User: The target is a CoA-binding protein from a Chloroflexota bacterium.

Target sequence: MAKVNFNFLNEYRSIAVVGVSNKLDRPSNEVARYLINKGFTVFMVNPLEKNVLGQTCYPKVQDLPQSVDIVDIFRRKEHALEVVEDAIESNAKVIWMQLGVVNEVAAKKATDLGLTVVMDKCIKIEHQNLIDQNNK

Starting nanobody, numbered sequentially: QVQLVESGGGLVQAGGSLRLSCVVSGSVSNVVEIGWYRQAPGKQRELVAAISSDGYIDYVDSVKGRFTISKDNAKKTVYLQMNSLKPEDTADYFCNLLAQNRNIGEVWGQGTQVTVSS

This is the structural model for those sequences.
Amino acid sequence: MAKVNFNFLNEYRSIAVVGVSNKLDRPSNEVARYLINKGFTVFMVNPLEKNVLGQTCYPKVQDLPQSVDIVDIFRRKEHALEVVEDAIESNAKVIWMQLGVVNEVAAKKATDLGLTVVMDKCIKIEHQNLIDQNNK
Amino acid sequence: QVQLVESGGGLVQAGGSLRLSCVVSGSVSNVVEIGWYRQAPGKQRELVAAISSDGYIDYVDSVKGRFTISKDNAKKTVYLQMNSLKPEDTADYFCNLLAQNRNIGEVWGQGTQVTVSS
Repeated sequence: MAKVNFNFLNEYRSIAVVGVSNKLDRPSNEVARYLINKGFTVFMVNPLEKNVLGQTCYPKVQDLPQSVDIVDIFRRKEHALEVVEDAIESNAKVIWMQLGVVNEVAAKKATDLGLTVVMDKCIKIEHQNLIDQNNK
Repeated sequence: QVQLVESGGGLVQAGGSLRLSCVVSGSVSNVVEIGWYRQAPGKQRELVAAISSDGYIDYVDSVKGRFTISKDNAKKTVYLQMNSLKPEDTADYFCNLLAQNRNIGEVWGQGTQVTVSS
């Protein structure tokens, strides 16, 4: 079985971080900061926040001012399906469920509609691995 | 060009205080956060305090209640007031600027050493 590669991270530029936090000790904050640092266009989604990292935070993916390539999900697994449905309606290309976010129903729904699905992985870690593999 | 210049480090006894300054010169669009990182010998650099462009402030647990980040927009300066210093606070302290700007991204200062003696 071929190892999954994440070369789409070299092509896709826009990412919505869903469930993003203002707290420095939260993985969603660390990952959002990382993605900004690496030049992605990062959008913040969390109905409980008005701003994150100095940027407007939107209640839902469909509320964003533009479509995004990747929807990066930090929400609890019980909420992943509704986020995937929002992402499908917003023409996302990739559903990324972070570490501990495992929802097979959501994954199947996205896969059946032709989206790329990554589950139970950290986008920061996989992006750094990709960079390390490309740099010698 | 954007430059960050830290100052205010030095040697201080445990329980003492220091105030670090980070002067931002030049300009960059879409600044989202300015933060203070520290790096002790042999350790990874860690974020300890940050202030977002909208004024939101947060700290890591190890410095909460002892460190205060603030900014003076007129002087283009971000401060880190460090009180009740402990030997484990000994590190090089770095100012960092994060921008949602594909050309800049992140800018570091050269650092200022803080040494806390027992």

All structures and binding changes here are computational predictions, not observations.

The first design is S52R+Y56N+A99H. In CDR2, S52 rests on target L53, and Y56 touches target N22 and hydrogen-bonds to K23. In CDR3, A99 grazes target I36. Is this variant predicted to bind more strongly than the start?

Advisor: No, far more weakly. No reliable binding pose emerges. Two small residues grow while an aromatic ring disappears, so crowding or lost packing could be responsible.

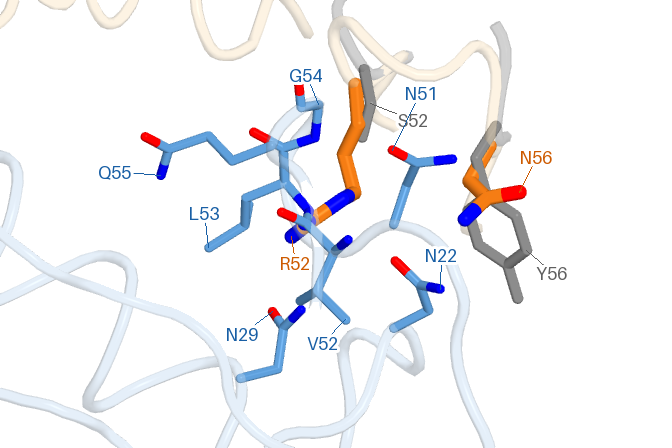
S52R and Y56N superimposed on the earlier pose near target N22 and L53, with old side chains gray, new ones orange and target residues blue. These views use one predicted model apiece and draw its polar contacts as dashes; a bond that most other predictions lack is treated as absent in the text.

User: G105 in CDR3 lightly brushes target N37. What's the predicted outcome of G105R?

Advisor: A large reduction, with no dependable pose. The slight original contact does not explain this result. The starting design remains the running best.

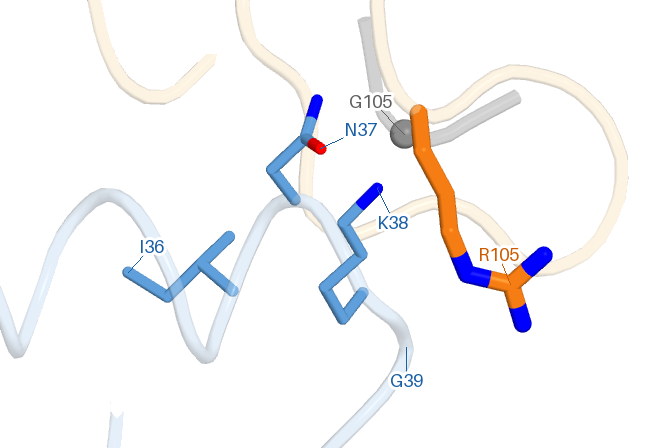
G105R beside target I36, N37, K38 and G39.

User: In CDR2, D54 lies against target G54, Y56 meets target N22 and K23, and D58 contacts target K23 and L24, hydrogen-bonding to the L24 backbone. Might D54N+Y56F+D58F be expected to bind more poorly?

Advisor: Yes, much poorer binding is expected, and the model cannot place the nanobody confidently. Phenylalanine cannot reproduce the aspartate's hydrogen bond at 58, a plausible cause, though two other substitutions accompany it.

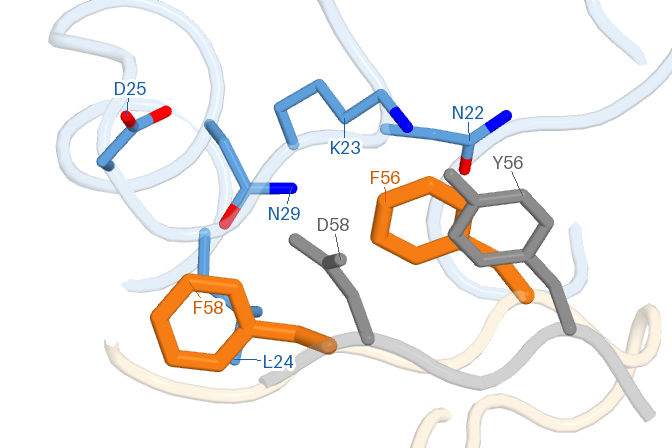
D58F and Y56F overlaid on the earlier pose near target N22, K23 and L24.

User: S53 in CDR2 hydrogen-bonds to the backbone of target G54. Evaluate S53T: better binder, worse binder, or equivalent?

Advisor: Equivalent in the predictions. T53 only skims target G54 and loses the hydrogen bond, suggesting that this bond is dispensable here. The substitution is not carried forward.

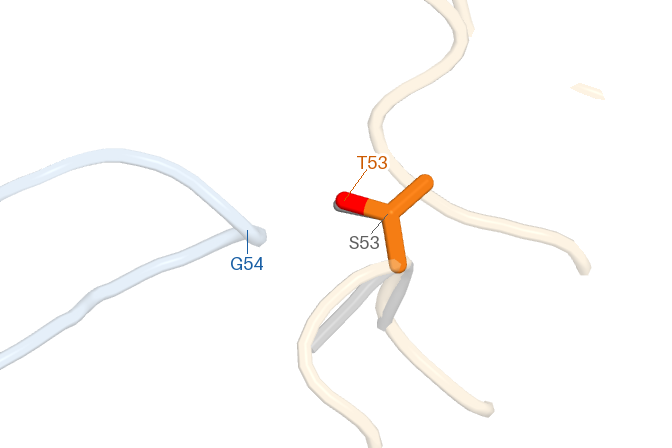
S53T next to target G54.

User: E33 in CDR1 forms a salt bridge with target R33. Tell me if E33I is predicted to compromise binding.

Advisor: It isn't; predicted binding strengthens. I33 settles against target L53, binder V32 shifts from target Q55 to L53, and binder E106 gains a backbone hydrogen bond to target N37. Burying a charge carries a cost, so nonpolar packing may be worth more here than the salt bridge. This design becomes the running best.

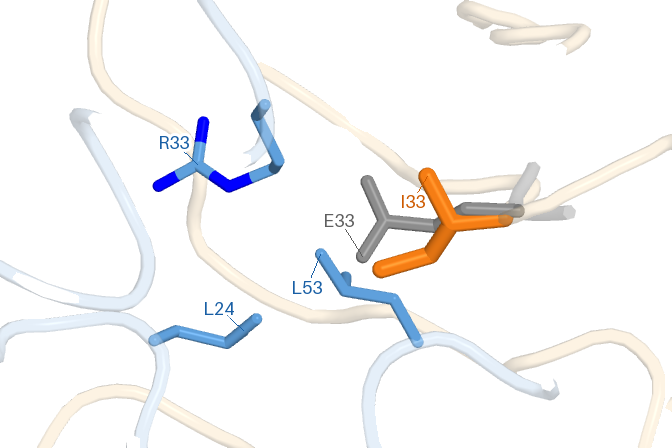
E33I among target L24, R33 and L53.

User: In CDR2, S52 sits against target L53 and Y59 grazes target L24, while G105 in CDR3 brushes target N37. Is S52A+Y59E+G105R predicted to bind more strongly than the running best?

Advisor: Yes, more strongly. A52 still meets target L53, E59 has no lasting contact, and R105 lies across target N37, K38 and G39. Binder E106 loses its new backbone hydrogen bond.

Alanine may suit the neighboring leucine, and arginine covers more surface, but no single substitution can be credited. G105R alone fared very badly in the starting design, so its effect seems to depend on context. All three join E33I in the running best.

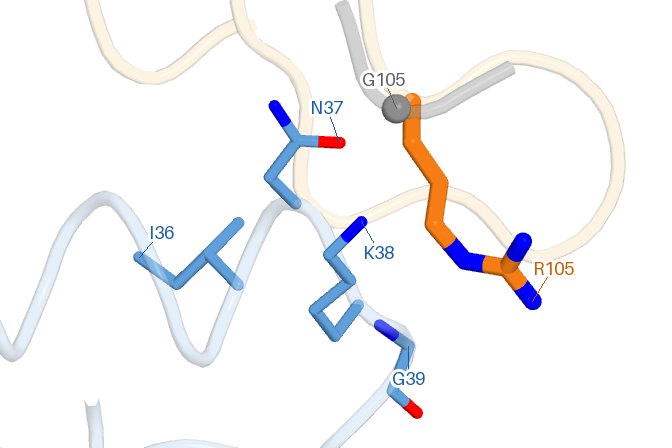
G105R alongside target N37, K38 and G39.

User: Binder I33 now leans on target R33, Y56 touches target N22 without its earlier hydrogen bond, and D58 holds target K23 and L24. What's the predicted outcome of I33T+Y56R+D58T?

Advisor: A large reduction, with no trustworthy pose. Threonine offers less nonpolar surface at 33 and shorter reach at 58, while arginine puts a positive charge near target K23. Any of these could contribute.

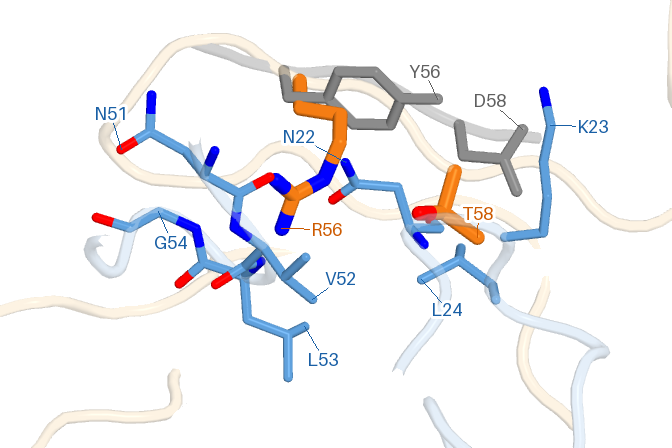
D58T and Y56R superimposed on the earlier pose near target N22, K23 and L24.

User: Binder D54 rests against target G54. Might D54Q be expected to bind more poorly?

Advisor: Yes, poorer binding is expected. Yet Q54 touches target N51 and G54 and hydrogen-bonds to the G54 backbone, and binder Q100 gains a hydrogen bond to target Q55. These added contacts do not account for the decline. The shorter, charged aspartate may simply suit this loop better, and it stays.

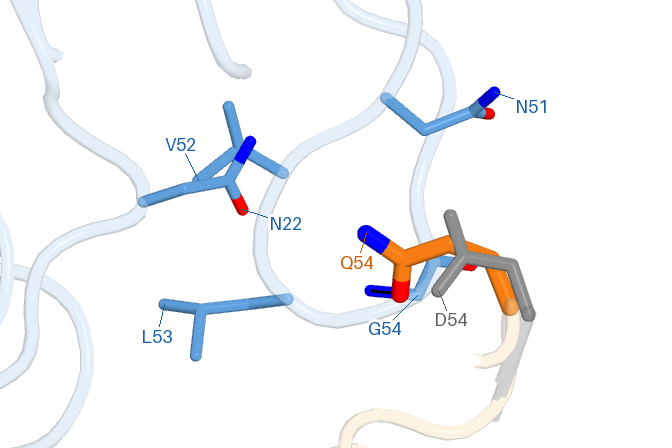
D54Q near target N51 and G54.

User: D54, Y56 and D58 meet target G54, N22 and the K23–L24 pair, respectively. Evaluate D54E+Y56F+D58Y: better binder, worse binder, or equivalent?

Advisor: A far worse binder by prediction, with no settled pose. Once again an aromatic ring replaces the small hydrogen-bonding residue at 58. That is a likely problem, although lengthening residue 54 may also hurt.

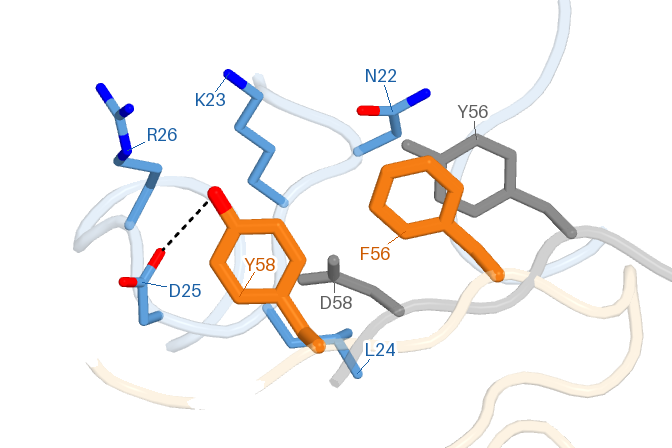
D58Y and Y56F beside target N22, K23 and L24.

User: S53 hydrogen-bonds to the target G54 backbone, Y56 touches target N22, and D58 bonds to the target L24 backbone. Tell me if S53L+Y56L+D58W is predicted to compromise binding.

Advisor: Yes, predicted binding is badly compromised, and no convincing complex forms. Three polar groups give way to largely nonpolar side chains, two of them much bulkier. Lost hydrogen bonds and crowding are both possible explanations.

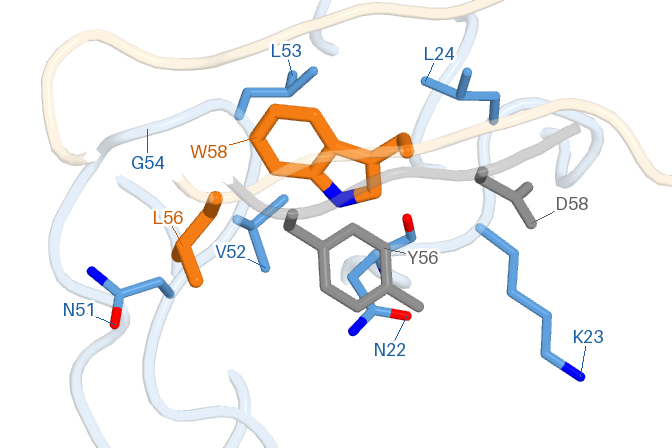
D58W and Y56L near target N22, K23 and L24.

User: Y56 lies against target N22. Is the Y56F variant predicted to be a stronger binder than the running best?

Advisor: No, about equivalent. F56 keeps the contact with target N22, so the tyrosine hydroxyl appears unnecessary. This points suspicion toward positions 54 and 58 in the earlier combinations containing Y56F. The running best keeps tyrosine.

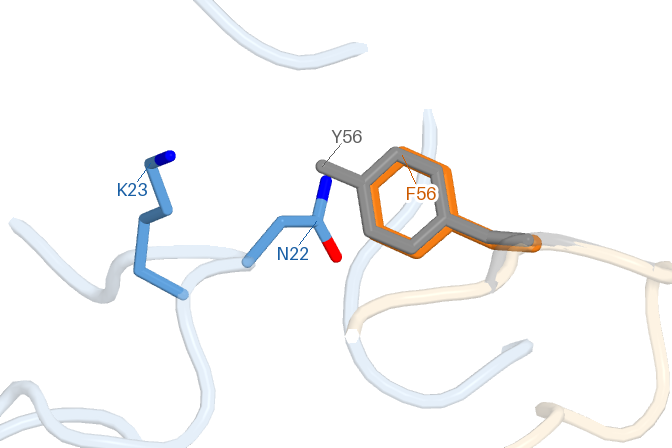
Y56F beside target N22 and K23.

User: D58 touches target K23 and L24 and hydrogen-bonds to the L24 backbone. What's the predicted outcome of D58E?

Advisor: A reduction. E58 still touches both residues, but the hydrogen bond disappears. Since the charge is unchanged, geometry is the likely issue: one extra methylene may carry the carboxylate past its backbone partner. Aspartate stays.

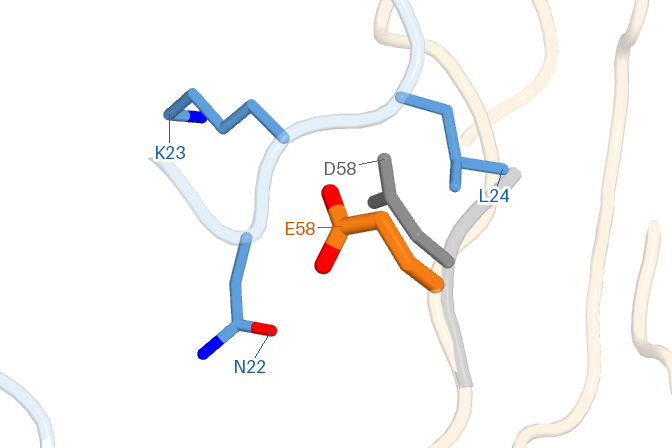
D58E next to target N22, K23 and L24.

User: In CDR3, Q100 touches target I36 and hydrogen-bonds to the V42 backbone, R105 spans target N37 to G39, and E106 hydrogen-bonds to target N37. Might Q100Y+R105L+E106Y be expected to bind more poorly?

Advisor: Yes, far poorer binding is expected, without a reliable pose. The bulky rings probably cannot reproduce the hydrogen bonds of glutamine and glutamate, and leucine has less reach than arginine. Their separate effects are unknown.

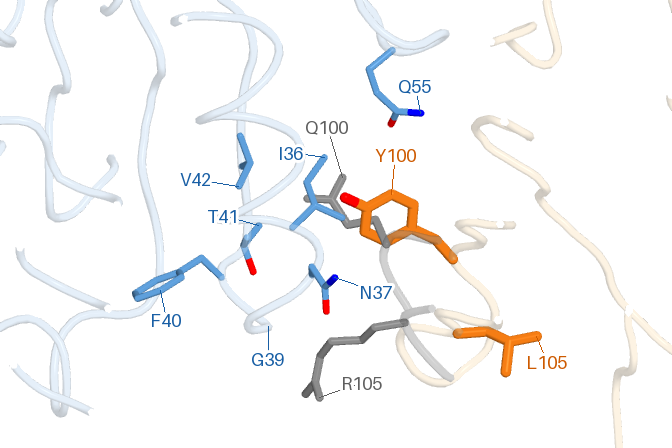
Q100Y and R105L overlaid on the earlier pose near target I36, N37 and V42.

User: S53 bonds to the target G54 backbone, D54 rests on that same glycine, and R105 covers target N37, K38 and G39. Evaluate S53V+D54S+R105Q: better binder, worse binder, or equivalent?

Advisor: A much worse binder in the model. V53 touches target G54 without a hydrogen bond, S54 hardly reaches it, and Q105 keeps target N37 and G39 but loses K38. Target L53 also trades its contact with binder A52 for one with I33. Because S53T lost the same hydrogen bond harmlessly, the thinner contacts at 54 and 105 are plausible contributors.

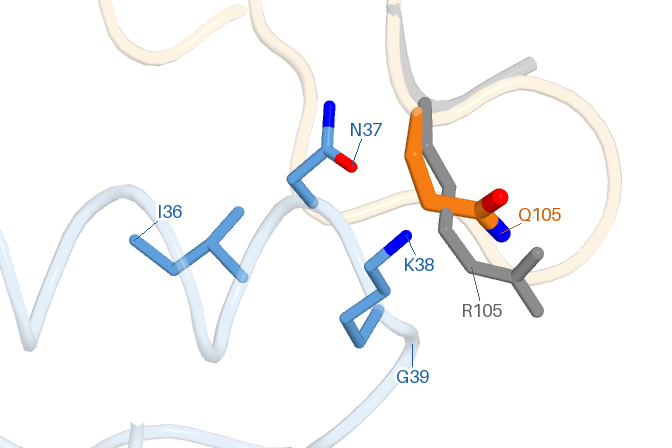
R105Q alongside target N37, K38 and G39.

User: Y56 has its ring against target N22. Tell me if Y56L is predicted to compromise binding.

Advisor: No, predicted binding is essentially intact. L56 also rests on target N22, suggesting that a sizeable nonpolar side chain is enough, aromatic or not. With no clear gain, tyrosine stays.

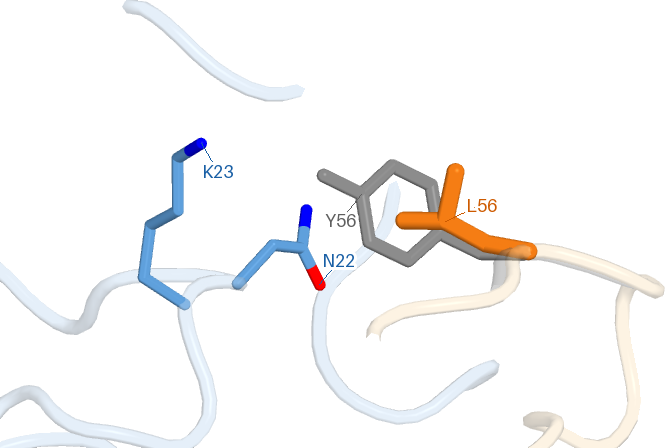
Y56L beside target N22 and K23.

User: V31 in CDR1 grazes target Q55. In CDR3, Q100 touches target I36 and bonds to the V42 backbone, while E106 bonds to target N37. Is V31N+Q100L+E106H predicted to be stronger than the running best?

Advisor: No, far weaker, and the pose becomes uncertain. Leucine's side chain cannot hydrogen-bond, and histidine changes both shape and charge at 106. Both designs altering 100 and 106 fare very badly, which suggests that at least one matters, though neither is changed alone.

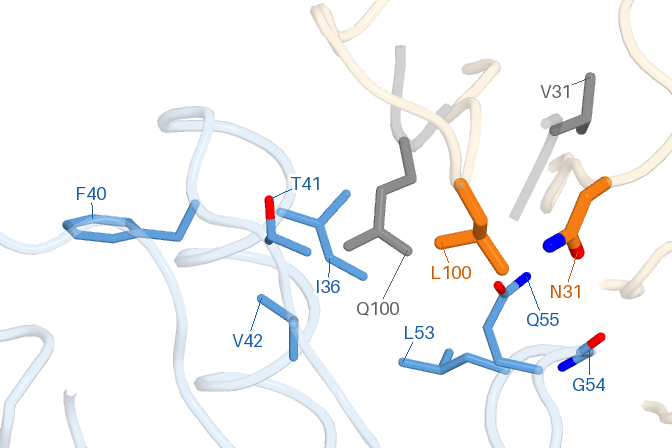
Q100L and V31N superimposed on the earlier pose near target I36, V42 and Q55.

User: L98 in CDR3 nestles against R33, I36 and N37 on a target helix. What's the predicted outcome of L98I?

Advisor: A large reduction. I98 only brushes target R33 and I36 and no longer touches N37, while framework residue L47 loses its contact with target R33. Isoleucine is just as large and nonpolar, but it branches nearer the backbone and probably cannot fill the same space. Leucine stays.

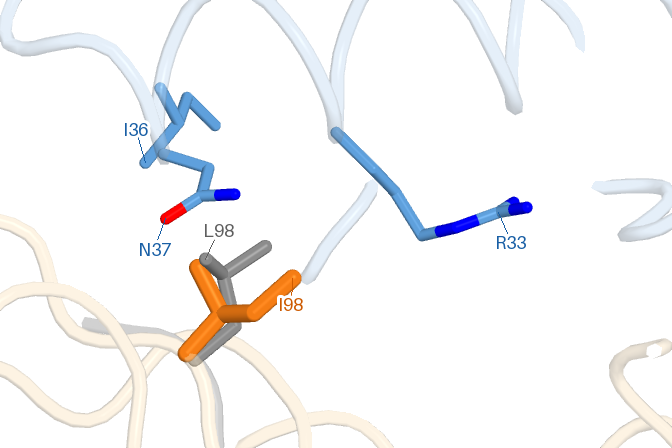
L98I facing target R33, I36 and N37.

User: Which design is best overall, and what does this target want from a binder?

Advisor: The best carries E33I+S52A+Y59E+G105R. It is predicted to bind far better than the start, with a confidently modelled interface.

Final sequence: QVQLVESGGGLVQAGGSLRLSCVVSGSVSNVVIIGWYRQAPGKQRELVAAIASDGYIDEVDSVKGRFTISKDNAKKTVYLQMNSLKPEDTADYFCNLLAQNRNIREVWGQGTQVTVSS

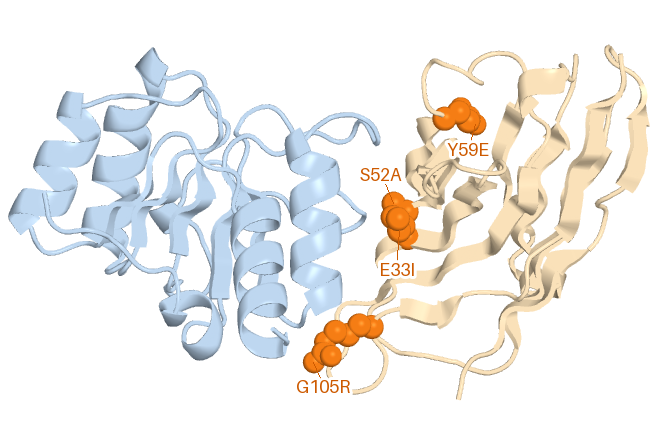
The whole final complex, with the target pale blue, the binder pale orange and side chains that differ from the start as orange spheres.

The predictions favor a closely fitted nonpolar center. Binder L98 lies against target R33, I36 and N37, and isoleucine at binder position 33 is preferred over a salt-bridging glutamate. Binder V32 and A52 cover target L53, while L47 and A50 cover target L24.

Around that center, they favor polar side chains of the proper length: aspartate at binder 58 to reach the target L24 backbone, and aspartate at 54 beside target G54. Binder Q100 and E106, which hydrogen-bond to target V42 and N37, are worth preserving, though the evidence comes from combined substitutions. Arginine at 105 fits over target N37 to G39, but is favored only alongside the other retained substitutions.

There is more freedom at binder 56, which accepts tyrosine, phenylalanine or leucine, and at 53, which accepts serine or threonine. The predictions argue against isoleucine at 98, longer or bulkier residues at 58, glutamine at 54, and replacing several polar contacts at once.